# Substitutions in a nanobody against a dinitrogenase iron-molybdenum cofactor protein

An alanine on a helix, with only a methyl group for a side chain, lay at the centre of this binding site. It belonged to the target, a dinitrogenase iron-molybdenum cofactor protein from Methanomicrobiales.

Target sequence: MMVCVTSKGPGPDDLAEERFGRSPYFLFRDTEGGEWSSVANEFADAAGGVGPRAAQVLIDRGARVLITGNVGGNALAVIQAAGIEIYMYRESGTAGDAFQKFTAGQLKKFA

Starting nanobody (VHH): DVQLVESGGGLVQAGGSLRLSCAASGFTFGDYVMYWGRQAPGKGREWVSGIRYGGDANAYASSVKGRFTISRDNAKNTLYLQMNNLKPEDTALYYCAKRSNKIGGIQYWGQGTQVTVSS

Modelled complex:
Amino acid sequence: MMVCVTSKGPGPDDLAEERFGRSPYFLFRDTEGGEWSSVANEFADAAGGVGPRAAQVLIDRGARVLITGNVGGNALAVIQAAGIEIYMYRESGTAGDAFQKFTAGQLKKFA
Amino acid sequence: DVQLVESGGGLVQAGGSLRLSCAASGFTFGDYVMYWGRQAPGKGREWVSGIRYGGDANAYASSVKGRFTISRDNAKNTLYLQMNNLKPEDTALYYCAKRSNKIGGIQYWGQGTQVTVSS
Repeated sequence: MMVCVTSKGPGPDDLAEERFGRSPYFLFRDTEGGEWSSVANEFADAAGGVGPRAAQVLIDRGARVLITGNVGGNALAVIQAAGIEIYMYRESGTAGDAFQKFTAGQLKKFA
Repeated sequence: DVQLVESGGGLVQAGGSLRLSCAASGFTFGDYVMYWGRQAPGKGREWVSGIRYGGDANAYASSVKGRFTISRDNAKNTLYLQMNNLKPEDTALYYCAKRSNKIGGIQYWGQGTQVTVSS
């Protein structure tokens, strides 16, 4: 399944980002294998609507899981409507570390 | 038993409209996120649109955004998809789906209704 991780940089060795809508990058990796890919968040600095626009990036990339540290209410509504599961990563670590913890079953699902 | 029964499909010319319905039973409809999916000939299943419990939020695949409108009537246990400005690439078997509330839960799918868009 395709997993998205919010990240401060374009690679899995970059630090994970806690913010969803204003995350500098969205990183994507399939749990079945393959390469990481990234999308720069061109709307990170927008005056508004950042959460729903970020959620559309996830939808367009076929993400089924989001790993992030915080999700605002407007973004949450769209993500839930799309059936995307949210897992929380609020520790110091890389985007790759967050993904590894998810695949190991070590992240809490958003309640 | 969970049952999802789709209707409203048919043959339509490009640029036309159809409204799909999904009658749901066997669960508390208003407690669940509901979706429409489709499967075109020779392709895998594609997520089309989803709608939250109270109808207060929805989401669309980019290929249909602006043309399709998802809605629900929780009093009638019915999910709808209004499809406008239909294109030949919208030709598919359309089915509604229910997501389990449990982590990693099983999705339930209806039998589907065929939509065929001619040029």

All structures were predicted, and each outcome came from comparing computed interfaces, with nothing measured. Numbering runs sequentially along each chain, without an antibody scheme.

That alanine, target Ala81, initially met binder Val33 and Ala59, from the binding loops CDR1 and CDR2. The binder's framework reached target Gln56, Ile59, Asp60 and Ala82, while CDR3 lay near target Arg64, Gly83 and Glu85. Every substitution was made in the working design, the best nanobody so far.

## Tyr35Lys, Gly50Leu and Asn58Pro

Binder Tyr35 had no steady target contact, Gly50 grazed target Ala81, and Asn58 brushed target Val78 and Ala81. The variant was predicted to be damaging and could not be placed reliably. Leucine may have crowded the helix, or proline distorted CDR2.

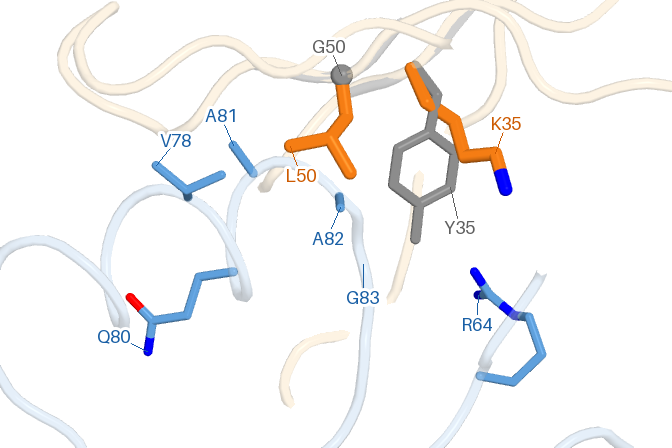
Gly50Leu and Tyr35Lys are overlaid on the earlier pose near target Ala81 and Ala82, with old side chains gray, new ones orange and target residues blue. These views use one predicted model apiece and draw its polar contacts as dashes; a bond that most other predictions lack is treated as absent in the text.

## Ala57Tyr, Ile103Ser and Gly104Asn

Binder Ala57 rested against target Ala77. In CDR3, Ile103 skimmed target Glu85, Tyr87 and Lys109, and the Gly104 backbone hydrogen-bonded to that glutamate. The modelled interaction got weaker, with no dependable arrangement. Tyrosine was possibly too bulky beside the helix, while serine offered less nonpolar surface than isoleucine.

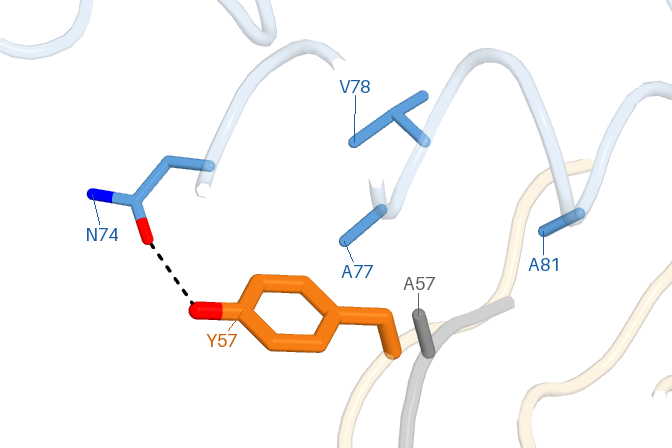
Ala57Tyr is shown with target Asn74, Ala77 and Val78.

## Val33Asp, Gly50Met and Lys102Gln

Target Ala81 lay against binder Val33 and just within reach of Gly50; binder Lys102 had no consistent partner. This combination was predicted to be damaging. Its placement was uncertain, but burying a charged aspartate against a methyl group would probably be costly.

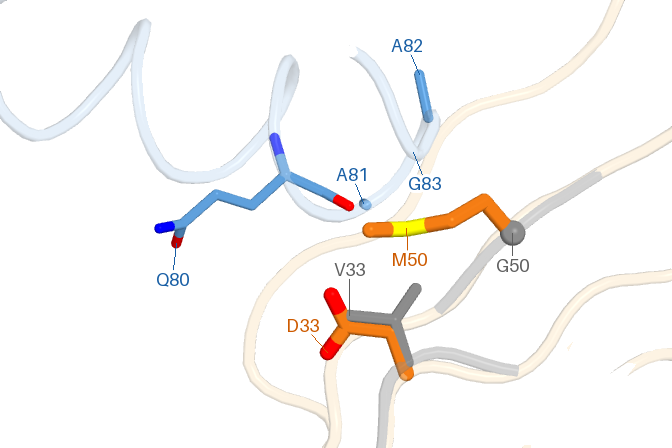
Gly50Met and Val33Asp are overlaid on the earlier pose near target Gln80 and Ala81.

## Val33Leu, Arg52Asn and Asn58Ala

Binder Arg52 lay along target Ala77 and Gln80, hydrogen-bonding to the latter. Binder Val33 and, faintly, Asn58 touched the same helix. The substitutions weakened the modelled interaction and left no convincing complex. Asparagine may have been too short to reproduce arginine's contacts.

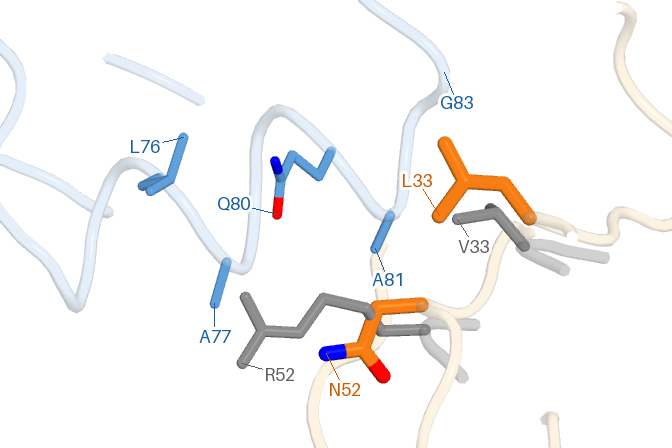
Arg52Asn and Val33Leu appear beside target Ala77, Gln80 and Ala81.

## Val33Leu, Arg52Asn and Ile103Glu

The same substitutions at the helix-facing Val33 and Arg52 came with a change to binder Ile103, which lightly touched the target's Glu85 strand. The set was predicted to be tolerated, with about the same result as the working design, which was kept.

Binder Leu33 met target Gln80, Asn52 only grazed target Ala77, and Glu103 had no steady contact. Hydrogen bonds from binder Ser62 to target Gln56 and binder Arg99 to the target's Gly83 backbone disappeared. Binder Tyr35 perhaps compensated, settling against target Ala81 and hydrogen-bonding to the backbone of target Gln80.

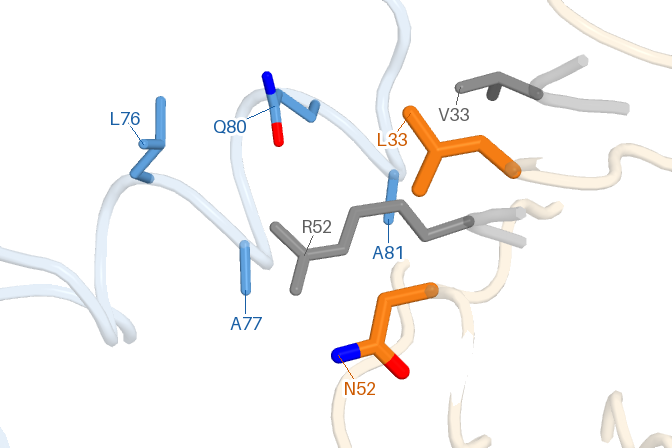
Arg52Asn and Val33Leu are drawn with target Leu76, Ala77, Gln80 and Ala81.

## Gly50Arg and Ala57Leu

Two small CDR2 residues were enlarged: Gly50, which brushed target Ala81, and Ala57, which sat on target Ala77. A weaker modelled interaction followed, without a reliable orientation. Larger side chains plausibly held the nanobody away from the helix.

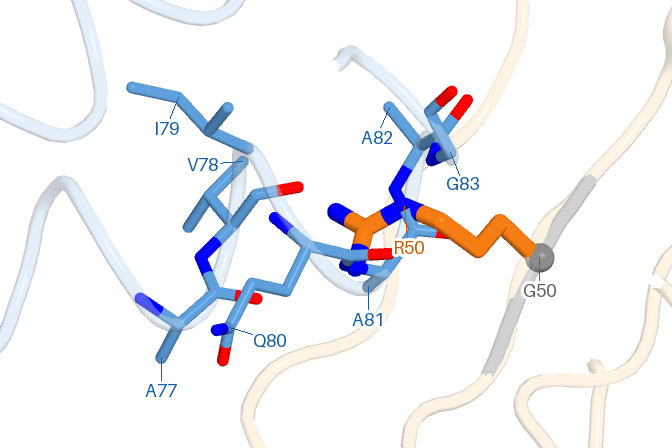
Gly50Arg is overlaid on the earlier pose beside target Ala77 through Gly83.

## Val33Leu and Arg52Asn

Here the pair stood alone, replacing binder residues that contacted target Ala77, Gln80 and Ala81. It was predicted to be damaging and gave no trustworthy placement. The tolerated variant differed only by Ile103Glu, so that substitution apparently offset the pair's cost, although no direct contact explained how.

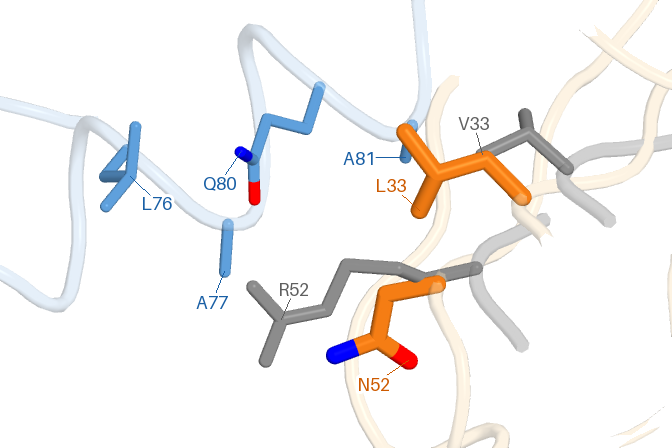
Target Ala77, Gln80 and Ala81 accompany Arg52Asn and Val33Leu.

## Tyr35Phe, Arg52Lys and Ala57Gln

Binder Tyr35 lacked a steady partner, whereas Arg52 and Ala57 shared target Ala77, the arginine also bonding to target Gln80. The modelled interaction became weaker and its geometry uncertain. Lysine kept the charge but lacked arginine's flat guanidinium group, which may have mattered, as may either accompanying change.

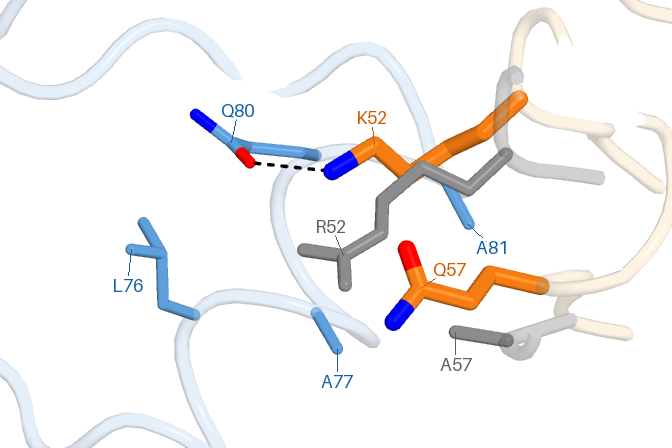
Arg52Lys and Ala57Gln are shown near target Ala77 and Gln80.

## Gly50Asp and Asn58Val

Both CDR2 residues made glancing contact with target Ala81, and Asn58 also with target Val78. Replacing them was predicted to be damaging. No clear arrangement emerged; as with leucine, methionine and arginine, there may have been no room for aspartate at binder position 50.

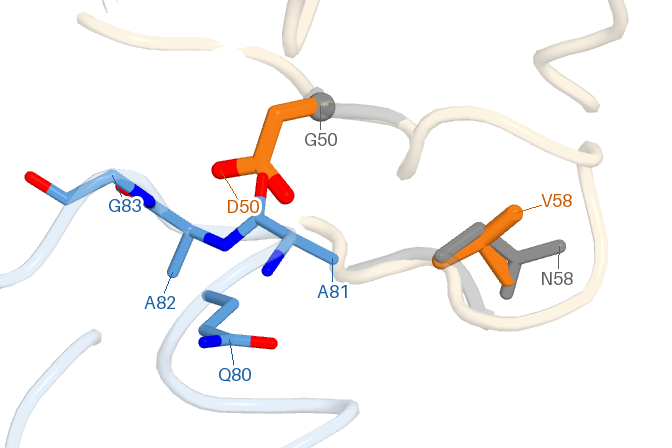
Gly50Asp and Asn58Val are overlaid on the earlier pose near target Ala81 and Ala82.

## Tyr35Trp, Tyr53Glu and Asn58Thr

Neither binder tyrosine touched the target steadily, and Asn58 skimmed target Val78 and Ala81. The modelled interaction got stronger, and this variant became the working design. Binder Trp35 lay against target Arg64 and Ala82, while Glu53 found no partner and Thr58 kept the light contacts. The larger ring may have filled a gap, though its contribution was not isolated.

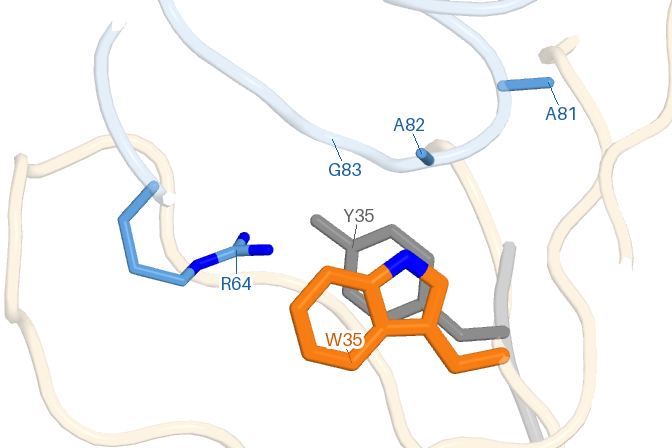
Tyr35Trp is shown with target Arg64, Ala81, Ala82 and Gly83.

## Arg52Asn, Arg99Tyr and Ile103Val

Binder Arg52 now spanned target Ala77, Gln80 and Ala81. Binder Arg99, despite lying near the like-charged target Arg64, bonded to the target's Gly83 backbone and formed a salt bridge with its Glu85. Binder Ile103 covered target Met1, Glu85 and Tyr87. The variant was predicted to be severely damaging. It had no reliable placement, perhaps because both loops lost support together.

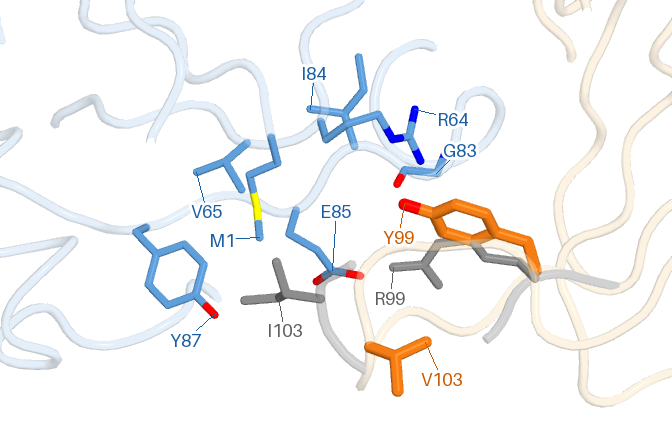
Arg99Tyr and Ile103Val are overlaid on the earlier pose near target Arg64, Gly83 and Glu85.

## Trp35Val, Arg52Ala and Ile103Tyr

Binder Trp35 touched target Arg64 and Ala82, Arg52 held the helix, and Ile103 met target Met1, Glu85 and Tyr87. The modelled interaction got much weaker, leaving the complex ill defined. Valine and alanine probably removed useful packing, and tyrosine may have fitted poorly.

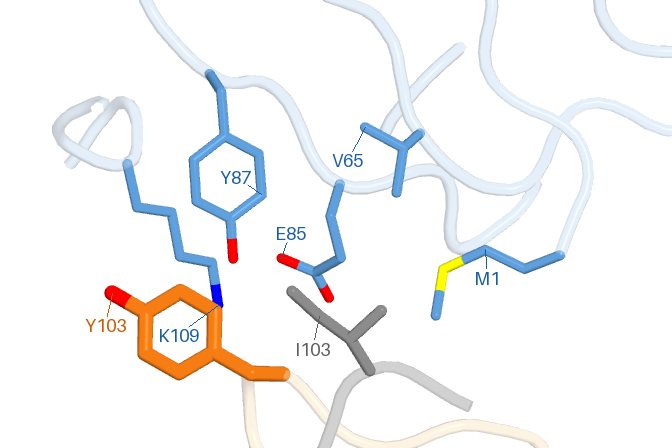
Ile103Tyr is overlaid on the earlier pose near target Met1, Glu85 and Tyr87.

## Trp35Asp, Ala59Glu and Arg99His

Binder Ala59 nestled against target Ala81 and Ala82, with binder Trp35 and Arg99 reaching target Ala82 and Gly83, respectively. These substitutions were predicted to be highly damaging. New contacts could not be assigned, but carboxylates seemed ill suited to this alanine-rich surface, and histidine lacked arginine's reach.

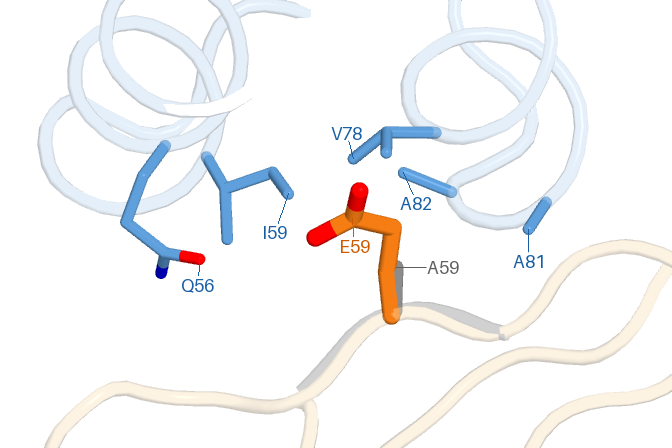
Ala59Glu is overlaid on the earlier pose near target Ile59, Ala81 and Ala82.

## Gly104Trp, Ile106Arg and Gln107Asp

In CDR3, Gly104 by now just grazed target Met1, while Ile106 and Gln107 had no lasting contacts. The modelled interaction got much stronger, and all three substitutions were carried forward.

Binder Trp104 lay against target Met1 and Thr31, Asp107 formed a salt bridge with target Arg64, and Arg106 had no steady partner. Binder Ile103 also reached target Val65. Added aromatic packing and charge pairing could both have helped; their shares could not be separated.

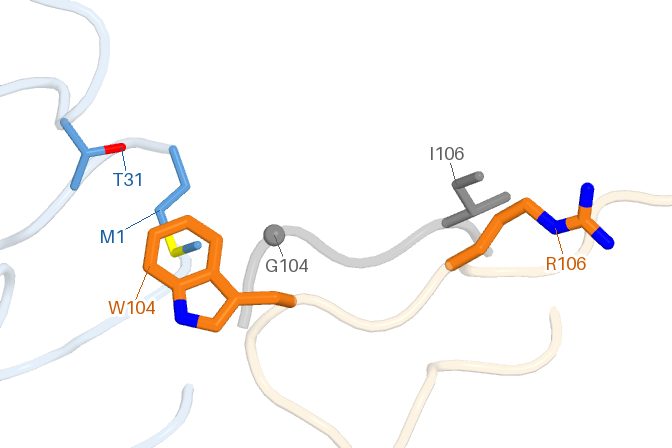
Gly104Trp and Ile106Arg appear with target Met1 and Thr31, the earlier binder overlaid on the variant's pose.

## Trp35Gln, Arg52Trp and Ala59Ile

Binder Trp35 contacted target Arg64, Ala82 and Gly83, hydrogen-bonding to the alanine's backbone, while binder Arg52 and Ala59 both met target Ala81. A far weaker modelled interaction resulted, with no credible placement. Lost hydrogen bonds and extra bulk against the helix were plausible causes.

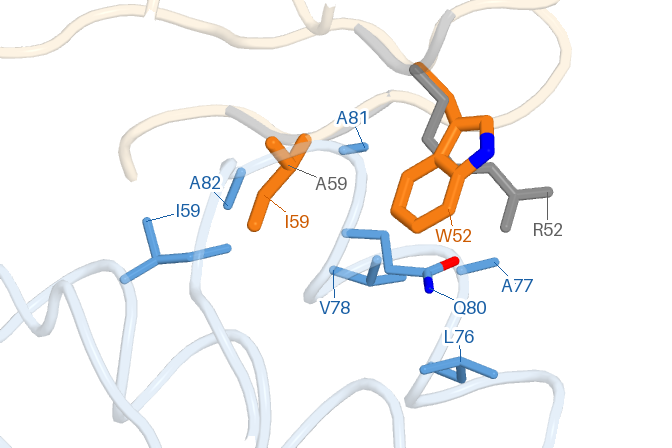
Ala59Ile and Arg52Trp are overlaid on the earlier pose near target Ala77, Gln80 and Ala81.

## Trp35Tyr and Ile51Glu

Binder Trp35, still against target Arg64, Ala82 and Gly83, reverted to tyrosine. Binder Ile51 shared a backbone-to-backbone hydrogen bond with target Ala81. The pair was predicted to be advantageous and entered the working design.

Binder Glu51 kept that bond, which needed no particular side chain. Tyr35 made no steady contact, and the binder's Ser62 backbone gained a hydrogen bond to target Asp60. These contacts did not clearly explain the gain, but tryptophan was evidently dispensable here.

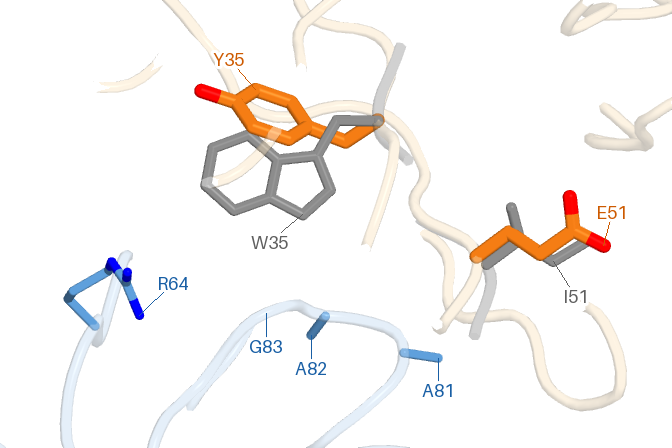
Trp35Tyr and Ile51Glu are drawn with target Arg64, Ala81 and Ala82.

## Gly50Arg, Ser100Arg and Trp104Tyr

Binder Gly50 brushed target Ala81, the Ser100 backbone hydrogen-bonded to target Arg64, and Trp104 covered target Met1, Thr31 and Phe102. The variant was predicted to be very damaging and was set aside. With its geometry unresolved, crowding at the helix, repulsion from target Arg64 and a smaller aromatic ring all remained possible reasons.

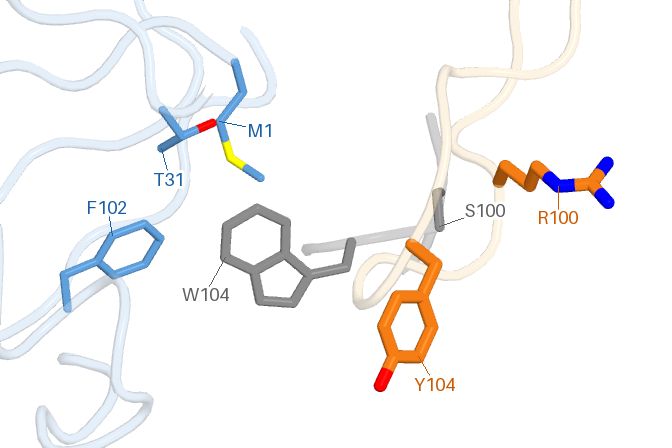
Trp104Tyr and Ser100Arg are overlaid on the earlier pose with target Met1, Thr31 and Phe102.

## The resulting design and what the predictions favored

The best design was the Trp35Tyr and Ile51Glu variant, whose modelled interaction was much stronger than the start's. Overall it carried Ile51Glu, Tyr53Glu, Asn58Thr, Gly104Trp, Ile106Arg and Gln107Asp.

Final sequence: DVQLVESGGGLVQAGGSLRLSCAASGFTFGDYVMYWGRQAPGKGREWVSGEREGGDATAYASSVKGRFTISRDNAKNTLYLQMNNLKPEDTALYYCAKRSNKIWGRDYWGQGTQVTVSS

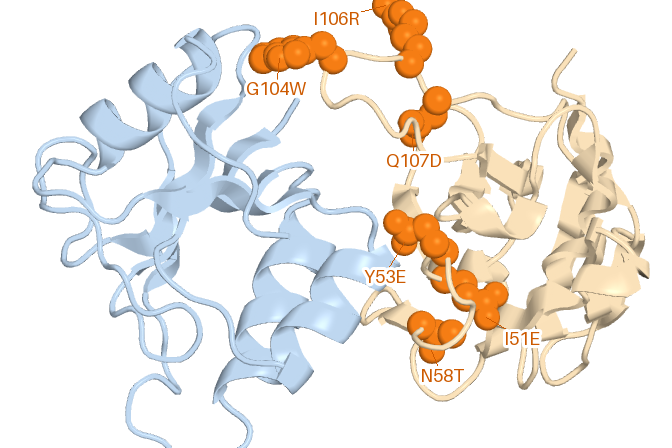
The whole final complex shows the target pale blue, the binder pale orange and side chains differing from the start as orange spheres.

Against the target's Ala77 to Ala82 stretch, the predictions favored small binder residues, Gly50, Ala57 and Ala59, beside a long Arg52 that could both pack and hydrogen-bond to target Gln80. The backbone of binder residue 51 bonded directly to target Ala81. In the framework, aromatic Trp47 covered target Ile59 and Ala82, while the Tyr60 backbone, Ser62 and Lys65 supplied hydrogen bonds around target Gln56 and Asp60; these positions were never varied.

In CDR3, the favored arrangement had Arg99 reaching the backbone of target Ala82 and Gly83, and the Ser100 backbone bonding to target Arg64. Large hydrophobic side chains, binder Ile103 and Trp104, covered the patch around target Met1 and Phe102. The salt bridge from binder Asp107 was not among the final contacts.

The predictions argued against bulk or charge at binder positions 50, 57 and 59, and generally against replacing Arg52 or Arg99. Because substitutions came in groups, these were patterns across variants. Together they favored a close fit over the target's alanines, hydrogen bonds to its exposed backbone and broad nonpolar cover alongside.